# Mutating a minibinder against a DUF4157 domain-containing protein

The target is a DUF4157 domain-containing protein from a Planctomycetota bacterium.

Target sequence: MTRPLLAASLLLLAGCASPHALDERWRPLVEVVERPDLLVSDTTATTLGTRVYVADLDAFLERFPPGSAEQEALLLHEREHAVRQLDAGLGPWLARYLNDRAFMWREEQVGWFLQLKRLQAAGRPLFPQVIARTLANYRNLDGGMVSEAEALAWVQAVLAGAWTPEDPSG

Starting binder: VEEFSDELQDLILELFILVKKYAADESDDDDDDDEKKTVREKLTEFLEELEEQAKDDSSGSKDLRAIVKVIEKVLKKR

Here is the predicted structure of the unmutated complex.
């Protein structure tokens, strides 16, 4: 019911190249939307519901070209956020993500796990200390999400196959 | 699972960005108190606007109220 109407709505959004910038198989759940006026400049992507917002689409495509393992890995990460947001309800999910650093860390672990394993499977170079520093820069209203040391230990465990997402049935 | 209207999603995105700017509590600058006050004021005004829309809007109002209540509690502590 909503997909054909969403395509028409995208024409009203000034026809950004967002849907055409991605492999077609990634469009069933999420869309990429350029919003330079509302995003913090250091944020690569922000997912709310069925949309992934990027501040600068050209810069995004330079870092994550269509068809690359890098784009696929990022989209696996962001789609997982979208799925979990839609399952939990966008409002409740955001309230926890913005106010509970442990929840933020768990949600980002699920997304980053998918991204890292996809890059690892593609043989792409991975730099655990750089990734850990990126994770340690995450903050919300509860403070910093994770320390660089804890993030590094986690990244190394993921790449060694020693960590997988826990079942969230609790 | 329910979807927000495009207008509500834009407001939620703006809220998300304002919260992240406020939470960016790292200021090595000498006088960040005025800058934090300005962001806090903008956030407070935006929350009041969202709360009024939640009263009048039947779609998505529960989720919007949940977000507003959490952030208002945090702002009171800080």
């Amino acid at each position: 019911m909503t997909r054909p109407l969403l395509a028409a709505s995208l024409l009203l959004l000034a026809g950004c190249a967002s849907p055409h910038a991605l492999d077609e198989r990634w469009r069933p759940l999420v869309e990429v939307v350029e919003r330079p006026d509302l995003l913090v400049s250091d944020t690569t992507a922000t997912t709310l519901g069925t949309r992934v917002y990027v501040a600068d689409l050209d810069a995004f495509l330079e870092r994550f070209p269509p068809g690359s393992a890098e784009q696929e890995a990022l989209l696996l990460h962001e789609r997982e956020h979208a799925v979990r947001q839609l399952d939990a309800g966008l409002g409740p999910w955001l309230a926890r993500y913005l106010n509970d650093r442990a929840f933020m860390w768990r949600e980002e672990q699920v997304g980053w796990f998918l991204q890292l394993k996809r890059l690892q499977a593609a043989g792409r170079p991975l730099f655990p200390q750089v990734i850990a520093r990126t994770l340690a820069n995450y903050r919300n209203l509860d403070g910093g999400m994770v320390s660089e040391a804890e993030a590094l230990a986690w990244v190394q465990a993921v790449l060694a196959g020693a960590w997988t997402p826990e079942d969230p049935s609790g | 699972v329910e979807e927000f209207s495009d207008e509500l999603q834009d407001l939620i995105l703006e809220l998300f960005i304002l919260v992240k700017k406020y939470a960016a509590d790292e200021s090595d600058d000498d006088d960040d108190d005025d800058e934090k006050k300005t962001v806090r004021e903008k956030l407070t005004e935006f929350l009041e606007e969202l709360e009024e829309q939640a009263k009048d809007d039947s779609s998505g109002s529960k989720d919007l109220r949940a977000i507003v209540k959490v952030i208002e509690k945090v702002l009171k502590k800080r």

All structures and binding changes described here are computational predictions, not laboratory measurements.

## Step 1: Leu13→Val + Phe16→Ser + Val74→Asn

The starting binder is the first parent sequence, against which mutations are judged. It has no reliable placement on the target, so the partners of its Leu13 and Phe16 (helix 1) and Val74 (helix 3) are unknown. Predicted affinity is essentially unchanged. The variant is also unplaced, and the parent stays.

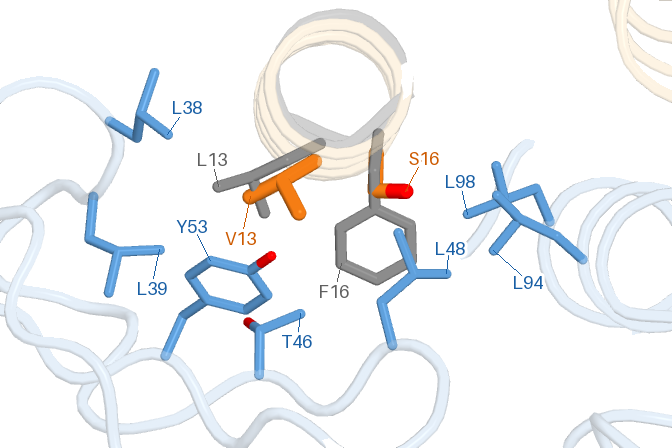
Leu13→Val and Phe16→Ser near target Leu38, Leu48 and Leu94, with old side chains gray, new ones orange and target residues blue. The close-ups each come from a single predicted structure, whose polar contacts are dashed; the text follows the consensus of the predictions, so the two can differ.

## Step 2: Gln53→Glu

This mutation adds a negative charge to helix 2, where Gln53 has no known partner. It is predicted to be harmless, but yields neither a gain nor a trustworthy complex, and is not kept.

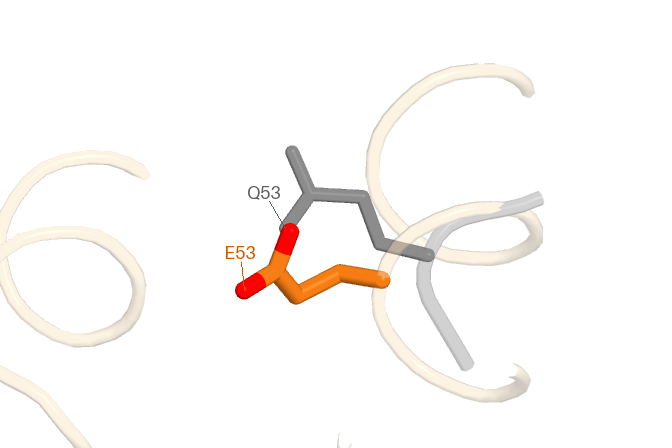
Gln53→Glu, with no target residue close enough to draw.

## Step 3: Phe16→Val + Asp63→Lys + Arg78→Glu

An aromatic side chain shrinks, and charges reverse in helix 3 and at the C-terminus, all at positions without assignable contacts. The combination is predicted to weaken binding and is discarded. No dependable structure explains why.

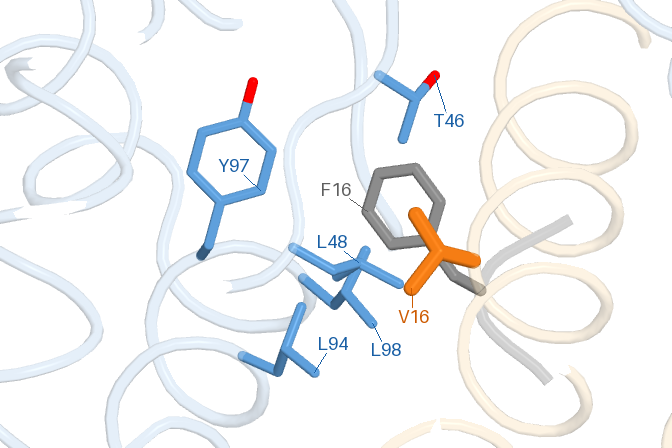
Phe16→Val near target Thr46, Leu94, Tyr97 and Leu98.

## Step 4: Arg78→His

The terminal arginine, still without a defined partner, becomes a shorter, mostly uncharged histidine. Predicted binding hardly moves. Placement remains uncertain, and Arg78 stays.

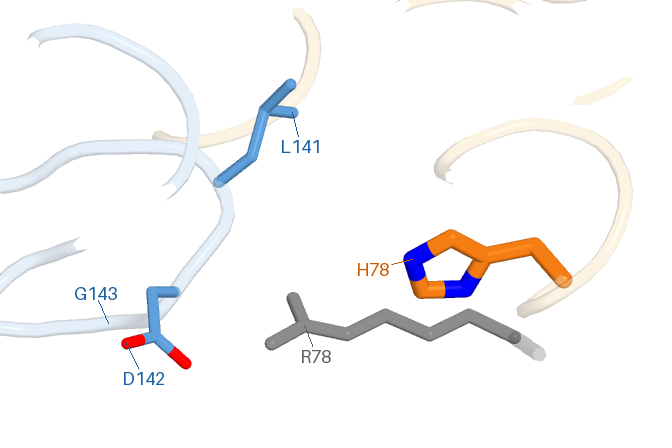
Arg78→His near target Leu141, Asp142 and Gly143.

## Step 5: Phe4→His + Lys20→Pro + Arg78→Tyr

Two helix 1 residues and the terminus change, none with established contacts. The set is predicted to be harmful and is dropped. Proline lacks the backbone NH that a helix needs, making it a plausible cause, though it is not tested alone.

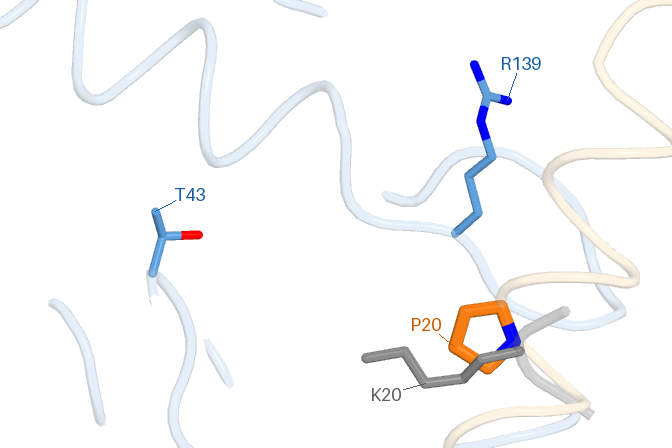
Lys20→Pro near target Thr43 and Arg139.

## Step 6: Glu3→Asp + Tyr22→Leu + Glu26→Asp

Acidic residues in helix 1 and the following loop shorten, and a helix 1 ring becomes aliphatic. Their original partners are unknown. The effect on predicted affinity is negligible, the binder remains unplaced, and the parent stands.

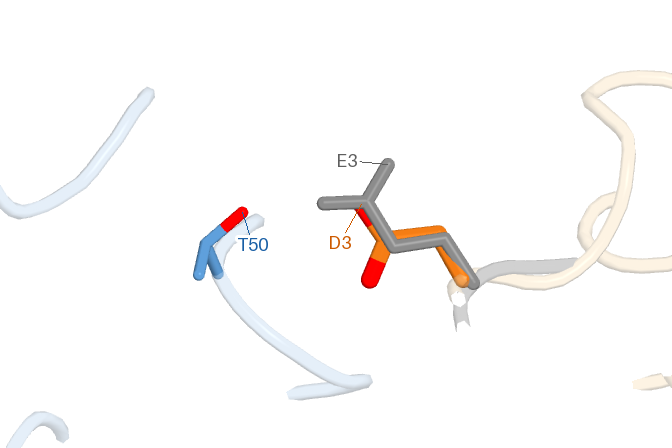
Glu3→Asp near target Thr50.

## Step 7: Phe4→Tyr

A hydroxyl is added to Phe4, which has no assignable contact near the start of helix 1. This is predicted to boost binding, and the variant becomes the parent sequence. A defined complex emerges, with Tyr4 against target Leu90. Phenylalanine could offer similar nonpolar contact, so this does not explain the hydroxyl's benefit.

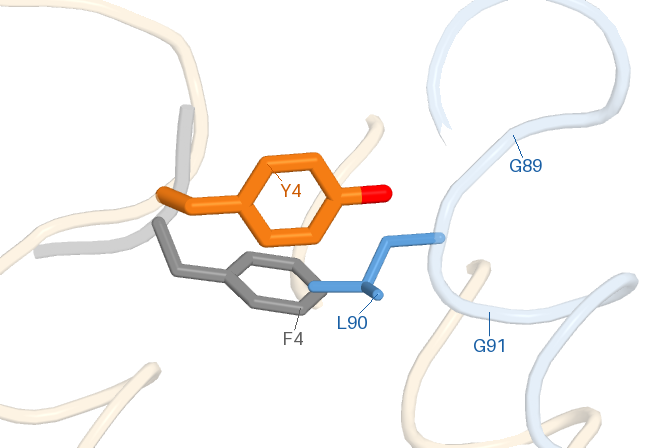
Phe4→Tyr near target Gly89, Leu90 and Gly91.

## Step 8: Tyr4→Ile + Asp10→Glu + Ile17→Val

Along helix 1, Tyr4 meets target Leu90, Asp10 grazes target Arg35, and Ile17 rests on target Asp37 and Leu38. Predicted affinity is lower with these replacements, which are rejected. The binder loses its defined placement. Smaller side chains at 4 and 17 may cover less target surface, but the three effects cannot be separated.

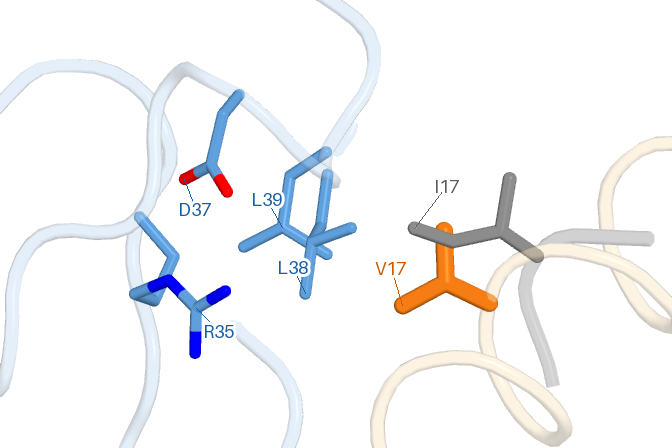
Ile17→Val near target Arg35, Asp37, Leu38 and Leu39.

## Step 9: Val19→Thr + Gln53→Glu + Ile67→Leu

Val19 in helix 1 contacts target Leu98 and Leu141, Ile67 in helix 3 contacts target Gly91 and Leu94, and Gln53 has no lasting partner. Together the mutations are predicted to strengthen binding, and all are carried forward.

Thr19, similar to valine in shape, keeps both leucines, while Glu53 stays off the interface. Leu67 holds target Leu94 and trades Gly91 for Ala95. The binder's Glu14, Ile17 and Ala23 gain target Leu38, Leu39 and Leu141, respectively, although its Val74 leaves target Asn99. Helix 1 may be better seated, but no single mutation can be credited.

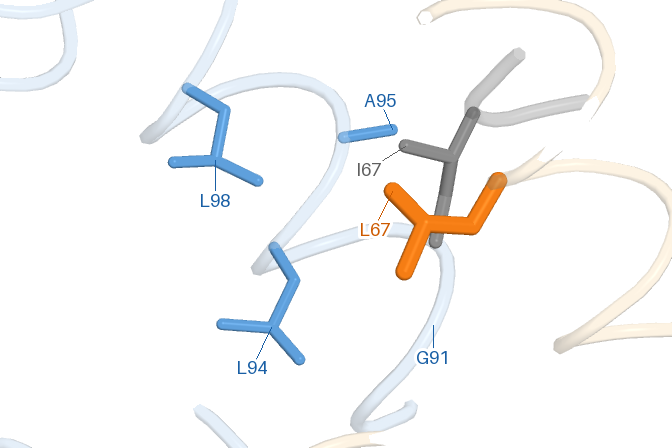
Ile67→Leu near target Gly91, Leu94, Ala95 and Leu98.

## Step 10: Gln9→Val + Leu11→Gly + Val70→Asn

Gln9 in helix 1 hydrogen-bonds to target Tyr53 and the backbone of target Leu48. Leu11 has no persistent target contact, and Val70 in helix 3 lies against target Ala95 and Asn99. The trio is predicted to diminish binding sharply and is discarded.

No reliable complex remains. Valine cannot make glutamine's side-chain hydrogen bonds, glycine tends to destabilize helices, and asparagine replaces a nonpolar contact surface. Any of these could contribute.

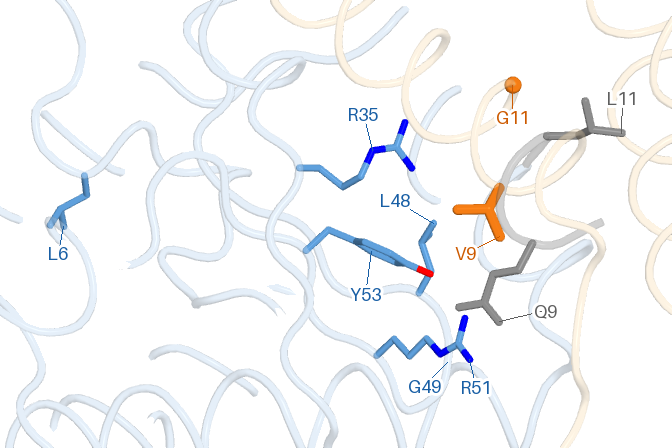
Gln9→Val and Leu11→Gly near target Leu48, Arg51 and Tyr53.

## Step 11: Tyr4→Phe + Asp10→Phe + Phe16→Tyr

Tyr4 touches target Leu90, Asp10 now forms a salt bridge with target Arg35, and Phe16 nestles among target Thr46, Leu94, Tyr97 and Leu98. Predicted affinity is far lower, so the parent stays.

The variant cannot be placed with confidence. It reverses step 7, removes the charge needed for the salt bridge, and brings a hydroxyl to a largely nonpolar site, giving three possible causes.

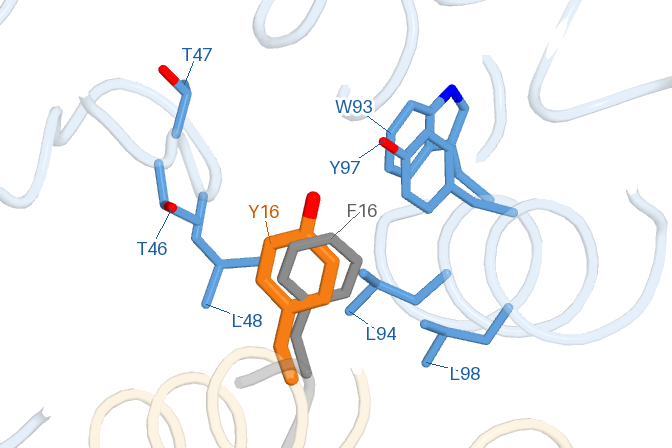
Phe16→Tyr near target Thr46, Leu94, Tyr97 and Leu98.

## Step 12: Glu14→Arg

This mutation reverses the charge of a helix 1 residue that leans on target Leu38. It is predicted to be helpful and joins the parent sequence. Arg14 keeps that contact, and the binder's Gln9 gains a hydrogen bond to target Arg51. Arginine's longer aliphatic stem may suit the leucine, although no new partner of Arg14 accounts for the gain.

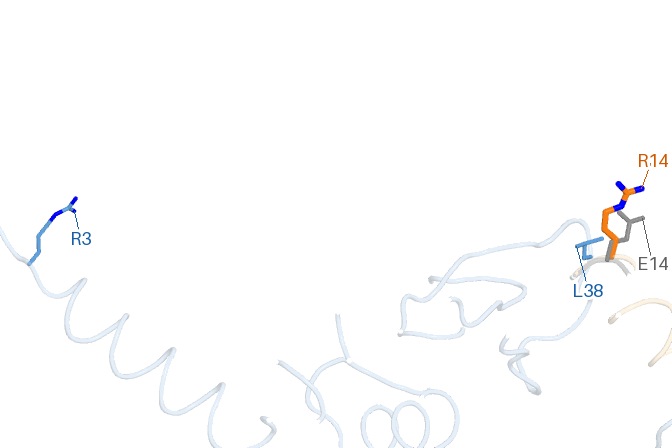
Glu14→Arg near target Arg3 and Leu38.

## Step 13: Lys21→Val + Tyr22→Gln + Ile71→Leu

Lys21 in helix 1 has no regular partner, whereas neighbouring Tyr22 and helix 3's Ile71 both contact target Leu141. The mutations are predicted to weaken binding greatly and are not retained.

The binder shifts: Val21 meets target Val40, Gln22 meets target Asn137, and Leu71 only brushes target Leu98. Despite new contacts elsewhere, the binder's Leu13 loses target Leu38, its Phe16 loses target Leu94, and its Gln9 loses target Arg51. Giving up two contacts with target Leu141 may release an anchor.

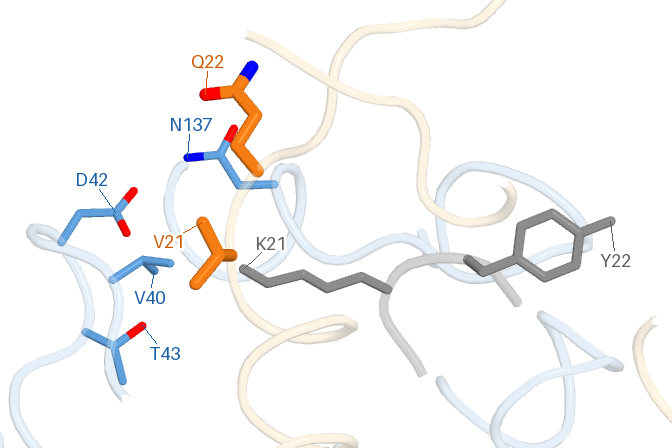
Lys21→Val and Tyr22→Gln near target Val40 and Asn137, with the old binder superimposed on the new pose.

## Step 14: Tyr22→Leu

Here Tyr22, which lies against target Leu141, changes alone. The mutation is predicted to diminish binding, and tyrosine stays. Leu22 still reaches that leucine, and helix 3 contacts rearrange around target Ala95 and Asn99. A broad ring probably covers target Leu141 better, a preference that step 6 could have missed because it lacked a defined interface.

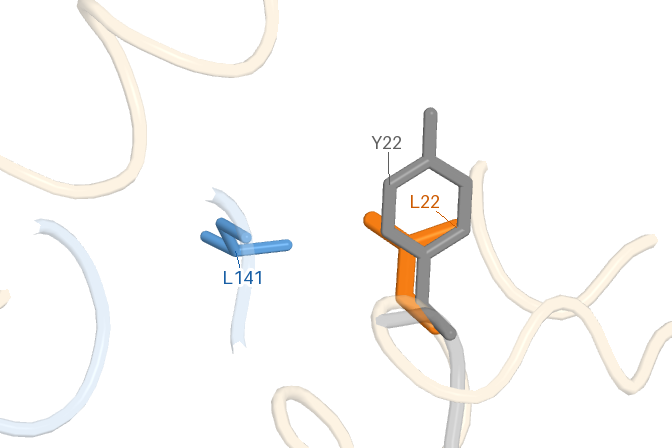
Tyr22→Leu beside target Leu141.

## Step 15: Thr19→Lys

Thr19 sits against target Leu98 and Leu141. Lysine here is predicted to be severely harmful and is rejected. The model no longer settles on a complex. Valine and threonine both fit this position, suggesting a tight site with no room for a long, charged side chain.

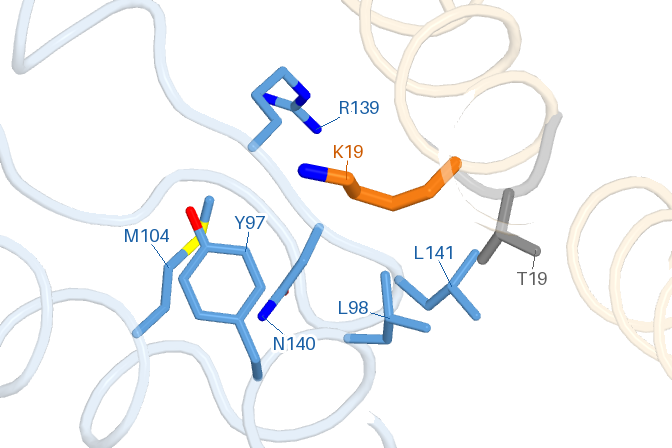
Thr19→Lys near target Leu98, Met104 and Leu141.

## Step 16: Glu3→Asp + Tyr4→Glu + Lys20→Arg

In helix 1, Glu3 has no stable partner, Tyr4 contacts target Leu90, and Lys20 just skims target Leu98. Predicted affinity is higher, and this variant becomes the parent sequence.

Neither Asp3 nor Glu4 holds a target contact. Arg20 lies along target Leu98 and hydrogen-bonds to the backbone of target Arg139, plausibly using its stem for the first and its guanidinium for the second. In helix 3, Asp63 takes up target Leu90 and hydrogen-bonds to the backbone of target Gly91, while Val70 regains target Ala95. The binder's Gln9 and Phe16 lose target Arg51 and Leu48, respectively. Arg20 is an attractive explanation, but it is not isolated.

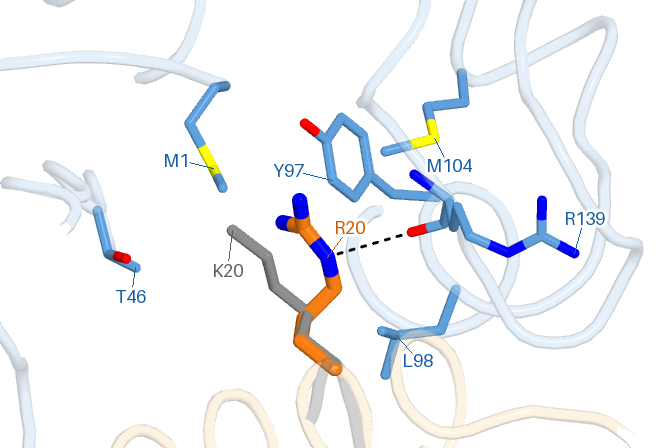
Lys20→Arg near target Tyr97, Leu98, Met104 and Arg139.

## Step 17: Val70→Gln

Val70 touches target Ala95 and Asn99. With glutamine in its place, binding is predicted to weaken, so valine stays. Gln70 retains only target Ala95. A compact nonpolar group seems to suit this helical surface better than an amide, consistent with the set containing asparagine in step 10.

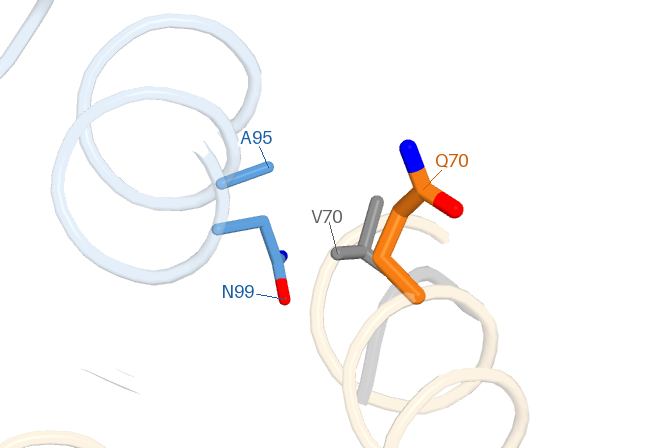
Val70→Gln near target Ala95 and Asn99.

## Step 18: Glu7→Ile

Glu7 lies in helix 1 without a lasting target contact. Isoleucine is predicted to be neutral and is not adopted. It finds no steady partner either, which probably explains the indifference.

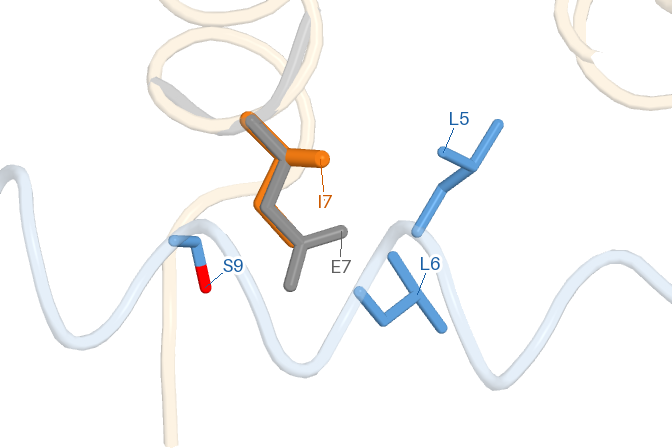
Glu7→Ile near target Leu5, Leu6 and Ser9, with the old binder superimposed on the new pose.

## What the target favors

The best design comes from step 16, with a confidently modelled interface and far higher predicted affinity than the start. Its net mutations are Glu3→Asp + Phe4→Glu + Glu14→Arg + Val19→Thr + Lys20→Arg + Gln53→Glu + Ile67→Leu.

Final binder: VEDESDELQDLILRLFILTRKYAADESDDDDDDDEKKTVREKLTEFLEELEEEAKDDSSGSKDLRALVKVIEKVLKKR

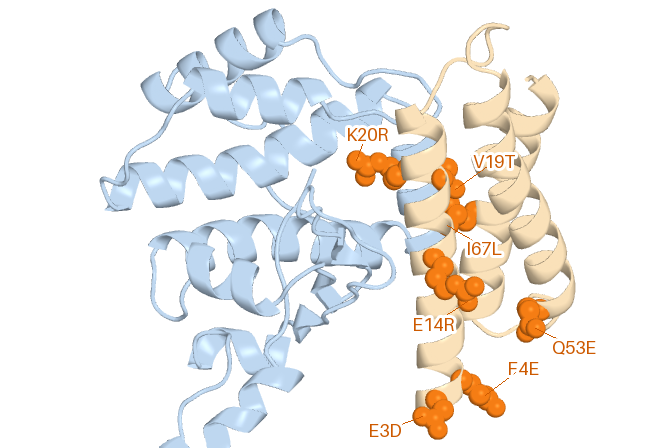
The final complex, with the target pale blue, the binder pale orange, and side chains that differ from the start as orange spheres.

The predictions favor a largely nonpolar face formed by binder helices 1 and 3. Leu13 and Ile17 cover the target's Leu38 region, Phe16 and Leu67 meet target Leu94 and Leu98, and Tyr22, Ala23 and Val74 surround target Leu141. Single mutations give the clearest preferences: arginine over glutamate at binder position 14, a small uncharged residue at 19, an aromatic ring at 22, and compact valine at 70.

Polar contacts complete the modelled interface, though their individual value is untested. Binder Asp6 and Asp10 pair with target Arg51 and Arg35. Binder Gln9, Arg20, Asp63 and Arg78 hydrogen-bond to the target backbone at Leu48, Arg139, Gly91 and Leu141, respectively.

The predictions argue against a long, charged residue at binder position 19, a smaller side chain at 22 and an amide at 70. More tentatively, they disfavor proline or glycine within helix 1 and removing the polar groups at 9 and 10.